# Reshaping a minibinder for a nematode F-box associated domain

The target was an F-box associated domain-containing protein from Caenorhabditis remanei, and the binder was a 93-residue minibinder.

Target sequence: MDGREIMMFKSSLTSNNIDTFLKHWLAGGSPRLKLFSAKTINFDLDALFADINVVFVEGLRQYTSPFQIKYRFSFGYDLRREDGVTATVFYRPDGETIIAVWPEIVCYC

Starting binder: SNYTDEEVLEALLKLMEKYFGDKAKKAVKAIKKNGKLTKEKLKKGNIKLFLKVGKDTLMIKMSKDDFEDIMKGNVDEADEAIAAALMLLAMAN

The site combined an exposed strand (target R4 to F9), a helical face (N17 to W25) and nearby loops bearing K10, R32 and F67. The binder's third strand paired with the target strand, its fourth helix lay against the helical face, and its acidic side chains met the basic ones around the rim.

All structures and binding effects here were computed by a model, not measured in experiments.

## Trial 1: Positions 88 and 91

The replacements were L to A at position 88 and M to S at position 91. Binder L88, in helix 4, had packed against target M8, L13 and F21. M91, in the tail, had touched target N17 and K10, with a backbone hydrogen bond to the latter.

Predicted binding was reduced. A88 only grazed target L13, and S91 made no lasting contact. Shortening both side chains probably left hydrophobic surface uncovered.

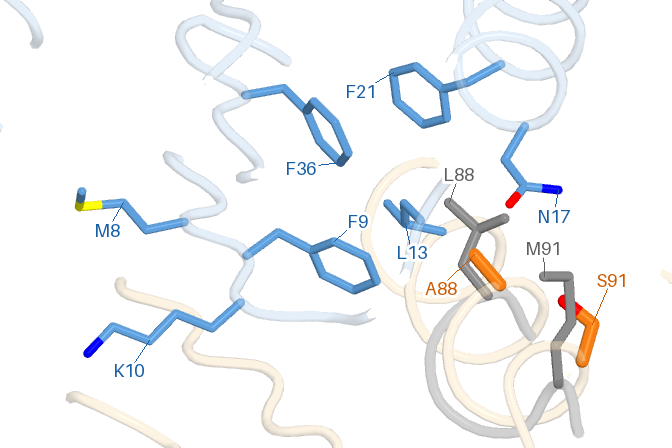
L to A at position 88 and M to S at position 91 near target M8, K10, L13 and F21, with old side chains gray, new ones orange and target residues blue. These views use one predicted model apiece and draw its polar contacts as dashes; some don't hold up in repeat predictions, and the text doesn't count them.

## Trial 2: Positions 78 and 85

This trial combined A to V at position 78, a loop residue resting on target R32, with A to E at position 85, a helix 4 residue against target I6.

The pair reduced predicted binding. V78 kept the R32 contact, while E85 traded I6 for target F36. Placing a charge among hydrophobic residues was the likelier cost.

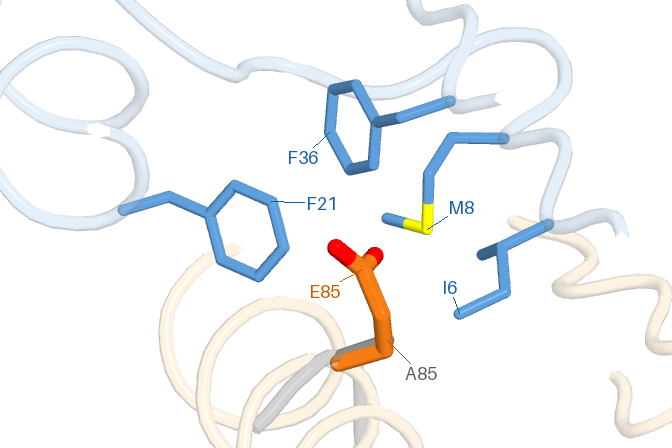
A to E at position 85, with target I6, M8, F21 and F36.

## Trial 3: Positions 66 and 80

The replacements were D to Y at position 66 and E to H at position 80. Binder D66, in helix 3, had formed salt bridges with target R4 and R32 while sitting near the like-charged D2. E80, at the start of helix 4, had touched target H24.

Predicted binding was essentially unchanged, and neither was kept. Y66 hydrogen-bonded to target R4, and H80 to H24 and the G29 backbone. These bonds may have offset the lost salt bridges.

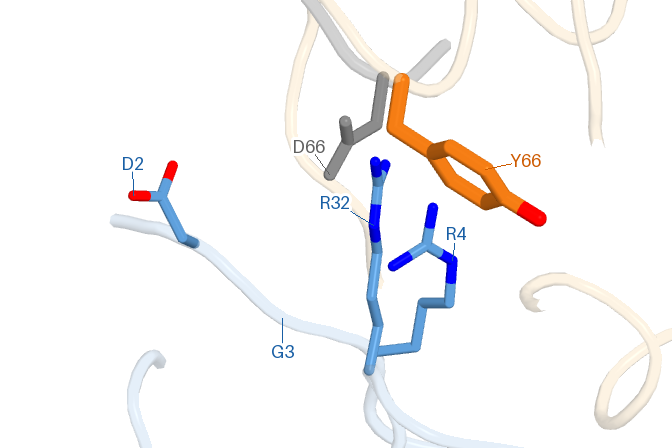
D to Y at position 66, with target D2, R4 and R32.

## Trial 4: Position 61

The sole replacement was K to E at position 61, in strand 3. The lysine had packed against target E5 and F67 and shared a backbone hydrogen bond with E5.

Predicted binding was reduced. The backbone bond and F67 contact survived, but E61 put a negative charge beside target E5, suggesting repulsion.

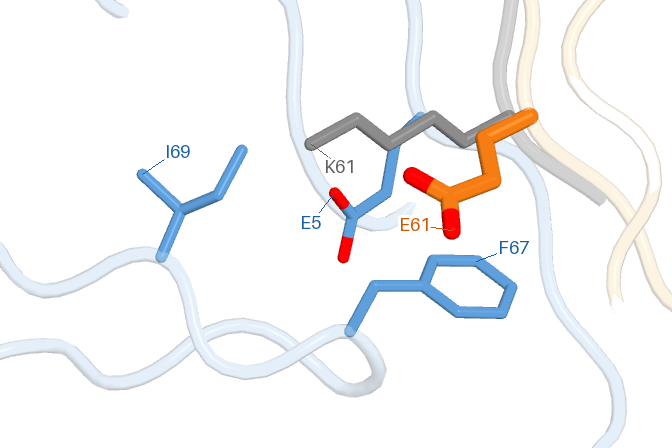
K to E at position 61, with target E5, F67 and I69.

## Trial 5: Positions 66 and 89

Here D to E at position 66 accompanied L to F at position 89. Binder D66 had bridged to target R4 and R32. L89, in helix 4, had touched target M8 and hydrogen-bonded to K10 through the backbone.

Predicted binding was improved, making this the best design so far. E66 kept the R4 salt bridge, and binder D79 picked up one with R32. F89 retained the leucine's contacts. Its ring may have covered M8 better, though neither replacement was tested alone.

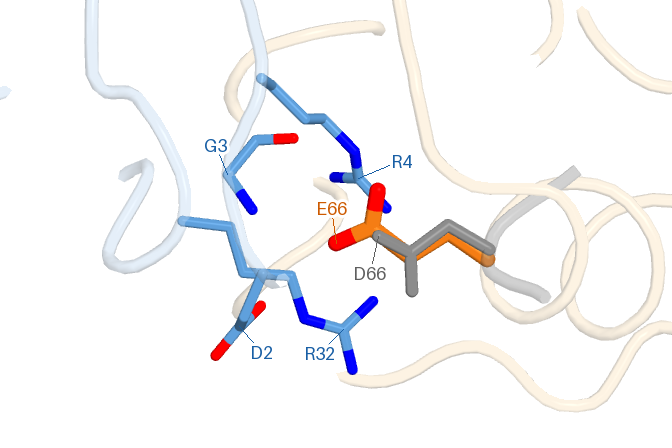
D to E at position 66, with target D2, R4 and R32.

## Trial 6: Positions 59 and 80

The replacements were M to V at position 59 and E to P at position 80. Binder M59, in strand 3, had packed on target M7 and paired with its backbone. E80 had hydrogen-bonded to target H24.

Together they improved predicted binding, and both were carried forward. V59 kept the backbone pairing and packed on target F9, while P80 only brushed H24 and S30. Binder D76 and D79 lost their salt bridges to R32, so the contacts offered no clear explanation. Valine suits strands and proline suits helix starts, which may have steadied the binder.

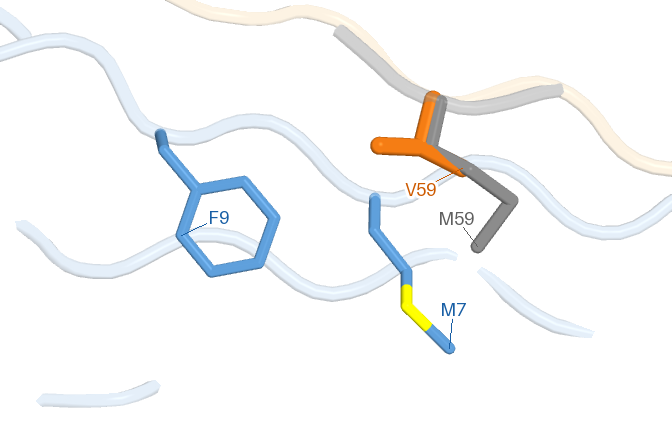
M to V at position 59, with target M7 and F9.

## Trial 7: Positions 42 and 88

This trial made L to F at position 42 and L to F at position 88. Binder L42, in strand 1, had touched target F67, and L88 had lain against target M8, L13 and N17.

Predicted binding was sharply reduced. F42 still met F67, but F88 shifted to target T20 and F21. The ring may have fitted poorly in the leucine's space.

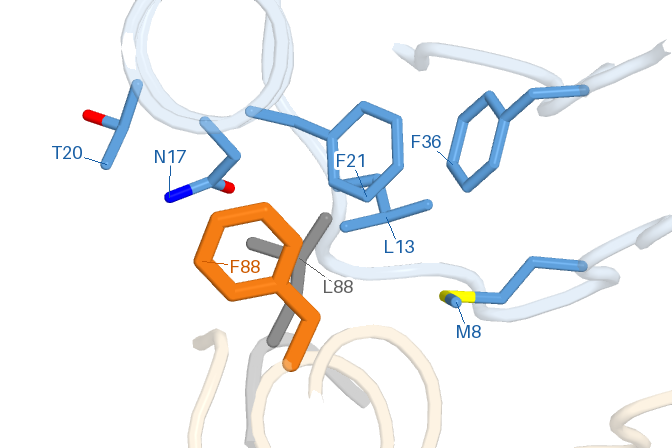
L to F at position 88, with target M8, L13, N17, T20 and F21.

## Trial 8: Positions 69 and 79

The replacements were D to F at position 69 and D to S at position 79. Binder D69, in helix 3, had formed a salt bridge with target R32, while D79, in a loop, had skimmed target S30.

The result was reduced predicted binding. F69 hardly reached R32, and S79 hydrogen-bonded to target R4. Removing acids beside these arginines probably cost more than that bond returned.

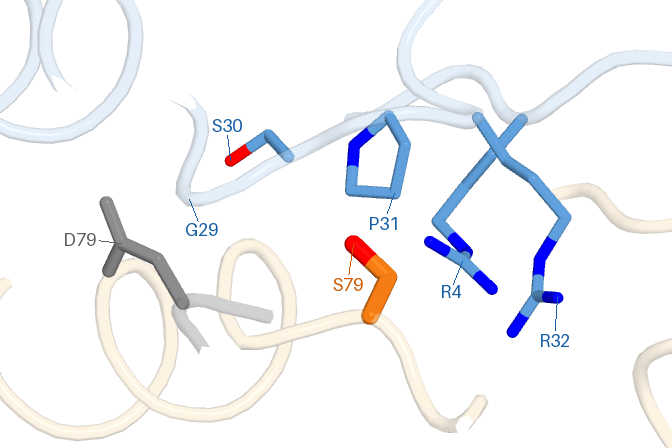
D to S at position 79 near target R4, S30 and R32, with the old binder laid onto the new pose.

## Trial 9: Positions 61 and 89

K to D at position 61 came with F to L at position 89. Binder K61 had paired with the target E5 backbone and touched F67, and F89 had packed on target M8 and K10.

Predicted binding was greatly reduced, and the model could not place the binder reliably. An acid near E5 may again have been repelled, and undoing the phenylalanine may have added to the loss.

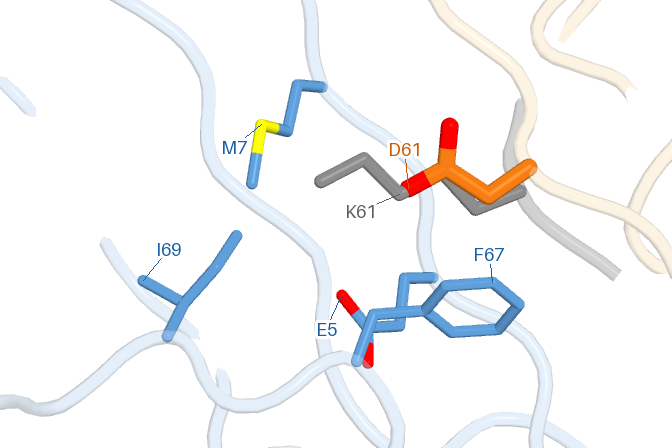
K to D at position 61, with target E5, M7 and F67.

## Trial 10: Positions 62 and 66

The replacements were M to L at position 62 and E to Q at position 66. Binder M62, in strand 3, had grazed target G3 and F67. E66 had packed on target R4 and R32, forming a salt bridge with R4.

Predicted binding was reduced. Both new residues touched R4, and Q66 hydrogen-bonded to the backbone of target D2 and G3. The lost salt bridge may have mattered, although trial 3 had tolerated a neutral residue here.

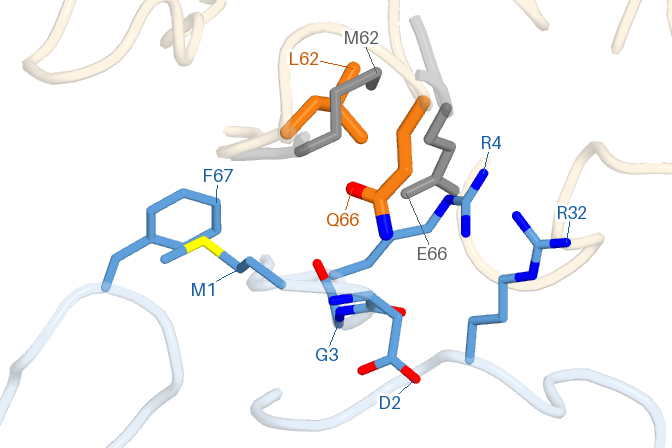
M to L at position 62 and E to Q at position 66, with target D2, G3, R4 and R32.

## Trial 11: Positions 66 and 88

This trial paired E to L at position 66, which had faced target R4 and R32, with L to H at position 88, which had touched target M8, L13 and N17.

Predicted binding was strongly reduced, leaving no trustworthy binding arrangement. A hydrophobic residue beside arginines and a polar ring in a largely hydrophobic patch were both plausible causes.

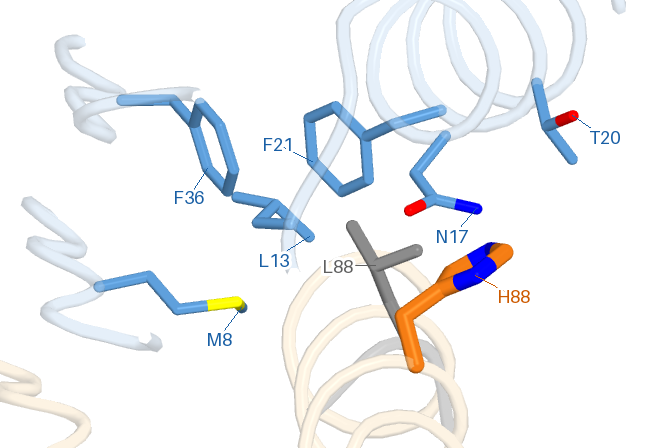
L to H at position 88 near target M8, L13, N17 and F21, with the variant laid onto the earlier design's pose.

## Trial 12: Positions 58 and 88

The replacements were L to V at position 58, a strand 3 residue against target M8, and L to S at position 88, which had met target M8, L13 and N17.

These greatly reduced predicted binding. V58 still touched M8, but S88 made only glancing contact with L13 and N17. Binder A84 also lost target H24, and F89 its bond to K10, suggesting that helix 4 sat less snugly.

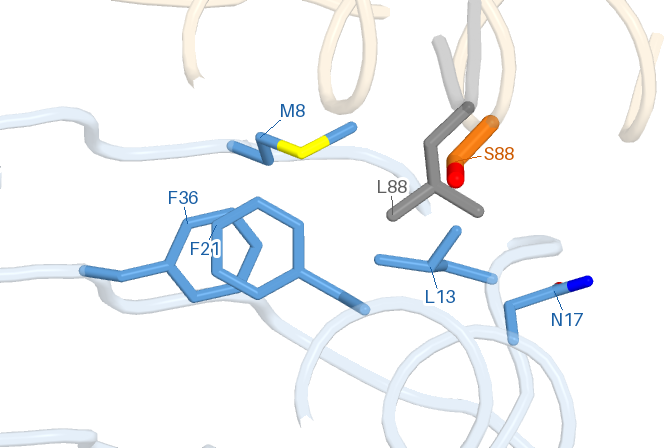
L to S at position 88, with target M8, L13, N17 and F21.

## Trial 13: Positions 66 and 84

E to D at position 66 was combined with A to L at position 84. Binder E66 had bridged to target R4, and A84, in helix 4, had touched target F21 and H24.

Predicted binding was improved, and this became the best design so far. The restored D66 formed salt bridges with both R4 and R32. L84 kept the alanine's partners and probably covered them more fully. Either replacement could have driven the gain.

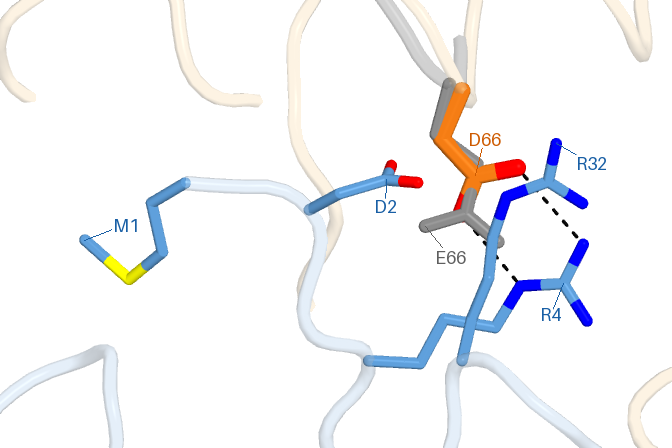
E to D at position 66, with target D2, R4 and R32.

## Trial 14: Positions 56 and 60

The replacements, both in strand 3, were D to E at position 56 and I to T at position 60. Binder D56 had a salt bridge with target K10 and a hydrogen bond to the S11 backbone. I60 had lightly touched target E5 and I6.

Predicted binding was sharply reduced. E56 lost the salt bridge and bonded to target S12 instead, while T60 bonded to the E5 backbone and packed on I6. The longer acid may have overshot K10, or threonine may have weakened the binder's hydrophobic packing.

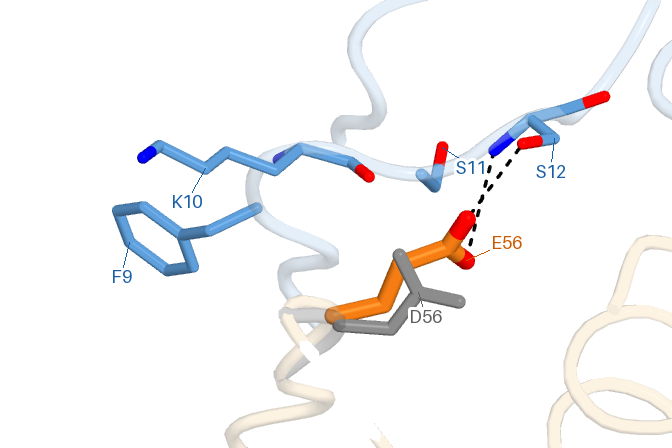
D to E at position 56, with target K10, S11 and S12.

## Trial 15: Positions 78 and 80

This trial made A to G at position 78 and P to V at position 80. Binder A78 had skimmed target H24, G29 and S30, and P80 had rested on H24.

Predicted binding was about unchanged, so neither was retained. G78 made a backbone hydrogen bond to target R4, and V80 stayed on H24. Binder D76 gained a salt bridge to R32 as D69 lost one, perhaps an even trade.

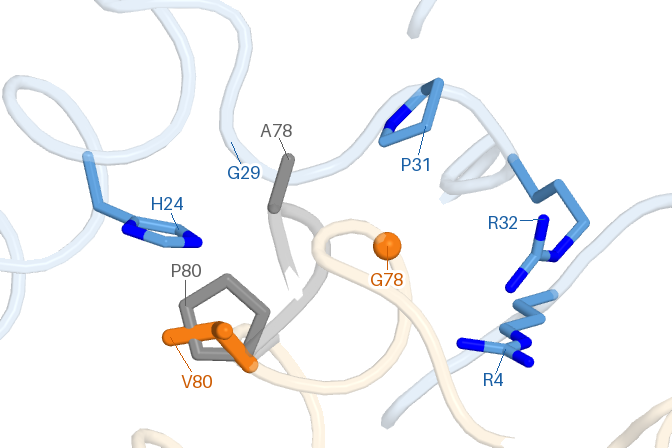
A to G at position 78 and P to V at position 80 near target R4, H24 and R32, with the old binder laid onto the new pose.

## Trial 16: Position 88

L to F at position 88 was now tested alone. The leucine had packed against target M8 and N17.

This reduced predicted binding, even though F88 touched target L13, N17, T20 and F21 while leaving M8. Given the other replacements tried here, leucine's size and shape seemed to matter more than wider contact.

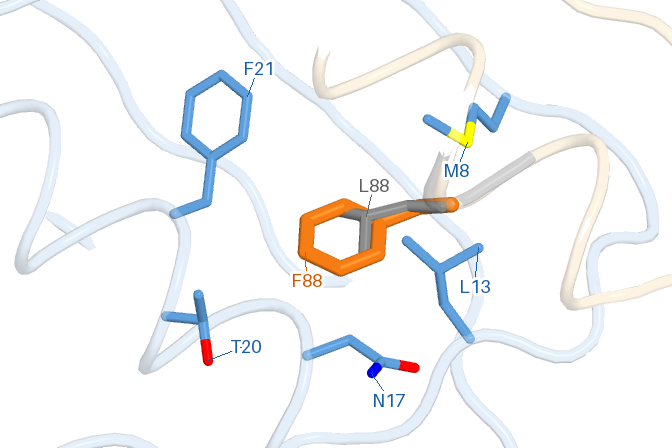
L to F at position 88, with target M8, L13, N17, T20 and F21.

## Trial 17: Position 81

The replacement was A to L at position 81, early in helix 4, where the alanine had touched target S30.

Predicted binding was improved, and the replacement was kept. L81 reached target F21, H24, W25 and L33, and binder L84 gained contact with T20. The leucine apparently filled a hydrophobic hollow that alanine had left open.

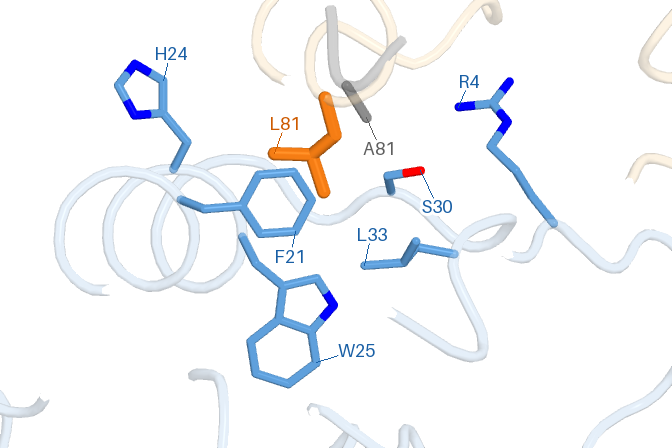
A to L at position 81, with target F21, H24, W25, S30 and L33.

## What this target wants

Trial 17 gave the best design overall, with a confidently modelled interface and far better predicted binding than the start. It carried V59, P80, L81, L84 and F89, with position 66 back at aspartate.

Final binder: SNYTDEEVLEALLKLMEKYFGDKAKKAVKAIKKNGKLTKEKLKKGNIKLFLKVGKDTLVIKMSKDDFEDIMKGNVDEADPLIALALMLFAMAN

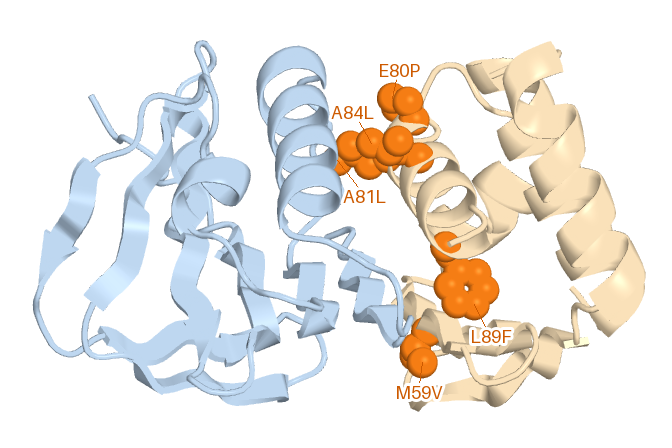
The whole final complex, with the target pale blue, the binder pale orange and side chains differing from the start as orange spheres.

The predictions favored a binder strand paired through T57, V59 and K61 with the backbone of target F9, M7 and E5. Beside it, they favored a hydrophobic helix face: leucines at 81, 84 and 88 around target F21, A85 against I6, and F89 on M8. Of the gains, only L81 was shown in isolation.

At the rim, they favored binder D56 beside target K10 and acids at 66, 69 and 79 near R4 and R32, although that evidence came from paired replacements. Positions 78 and 80 appeared more tolerant.

The clearest things to avoid were an acid at binder position 61, next to target E5, and phenylalanine at 88. Predicted binding was also reduced in designs with a small or polar residue at 88, or a charge at 85.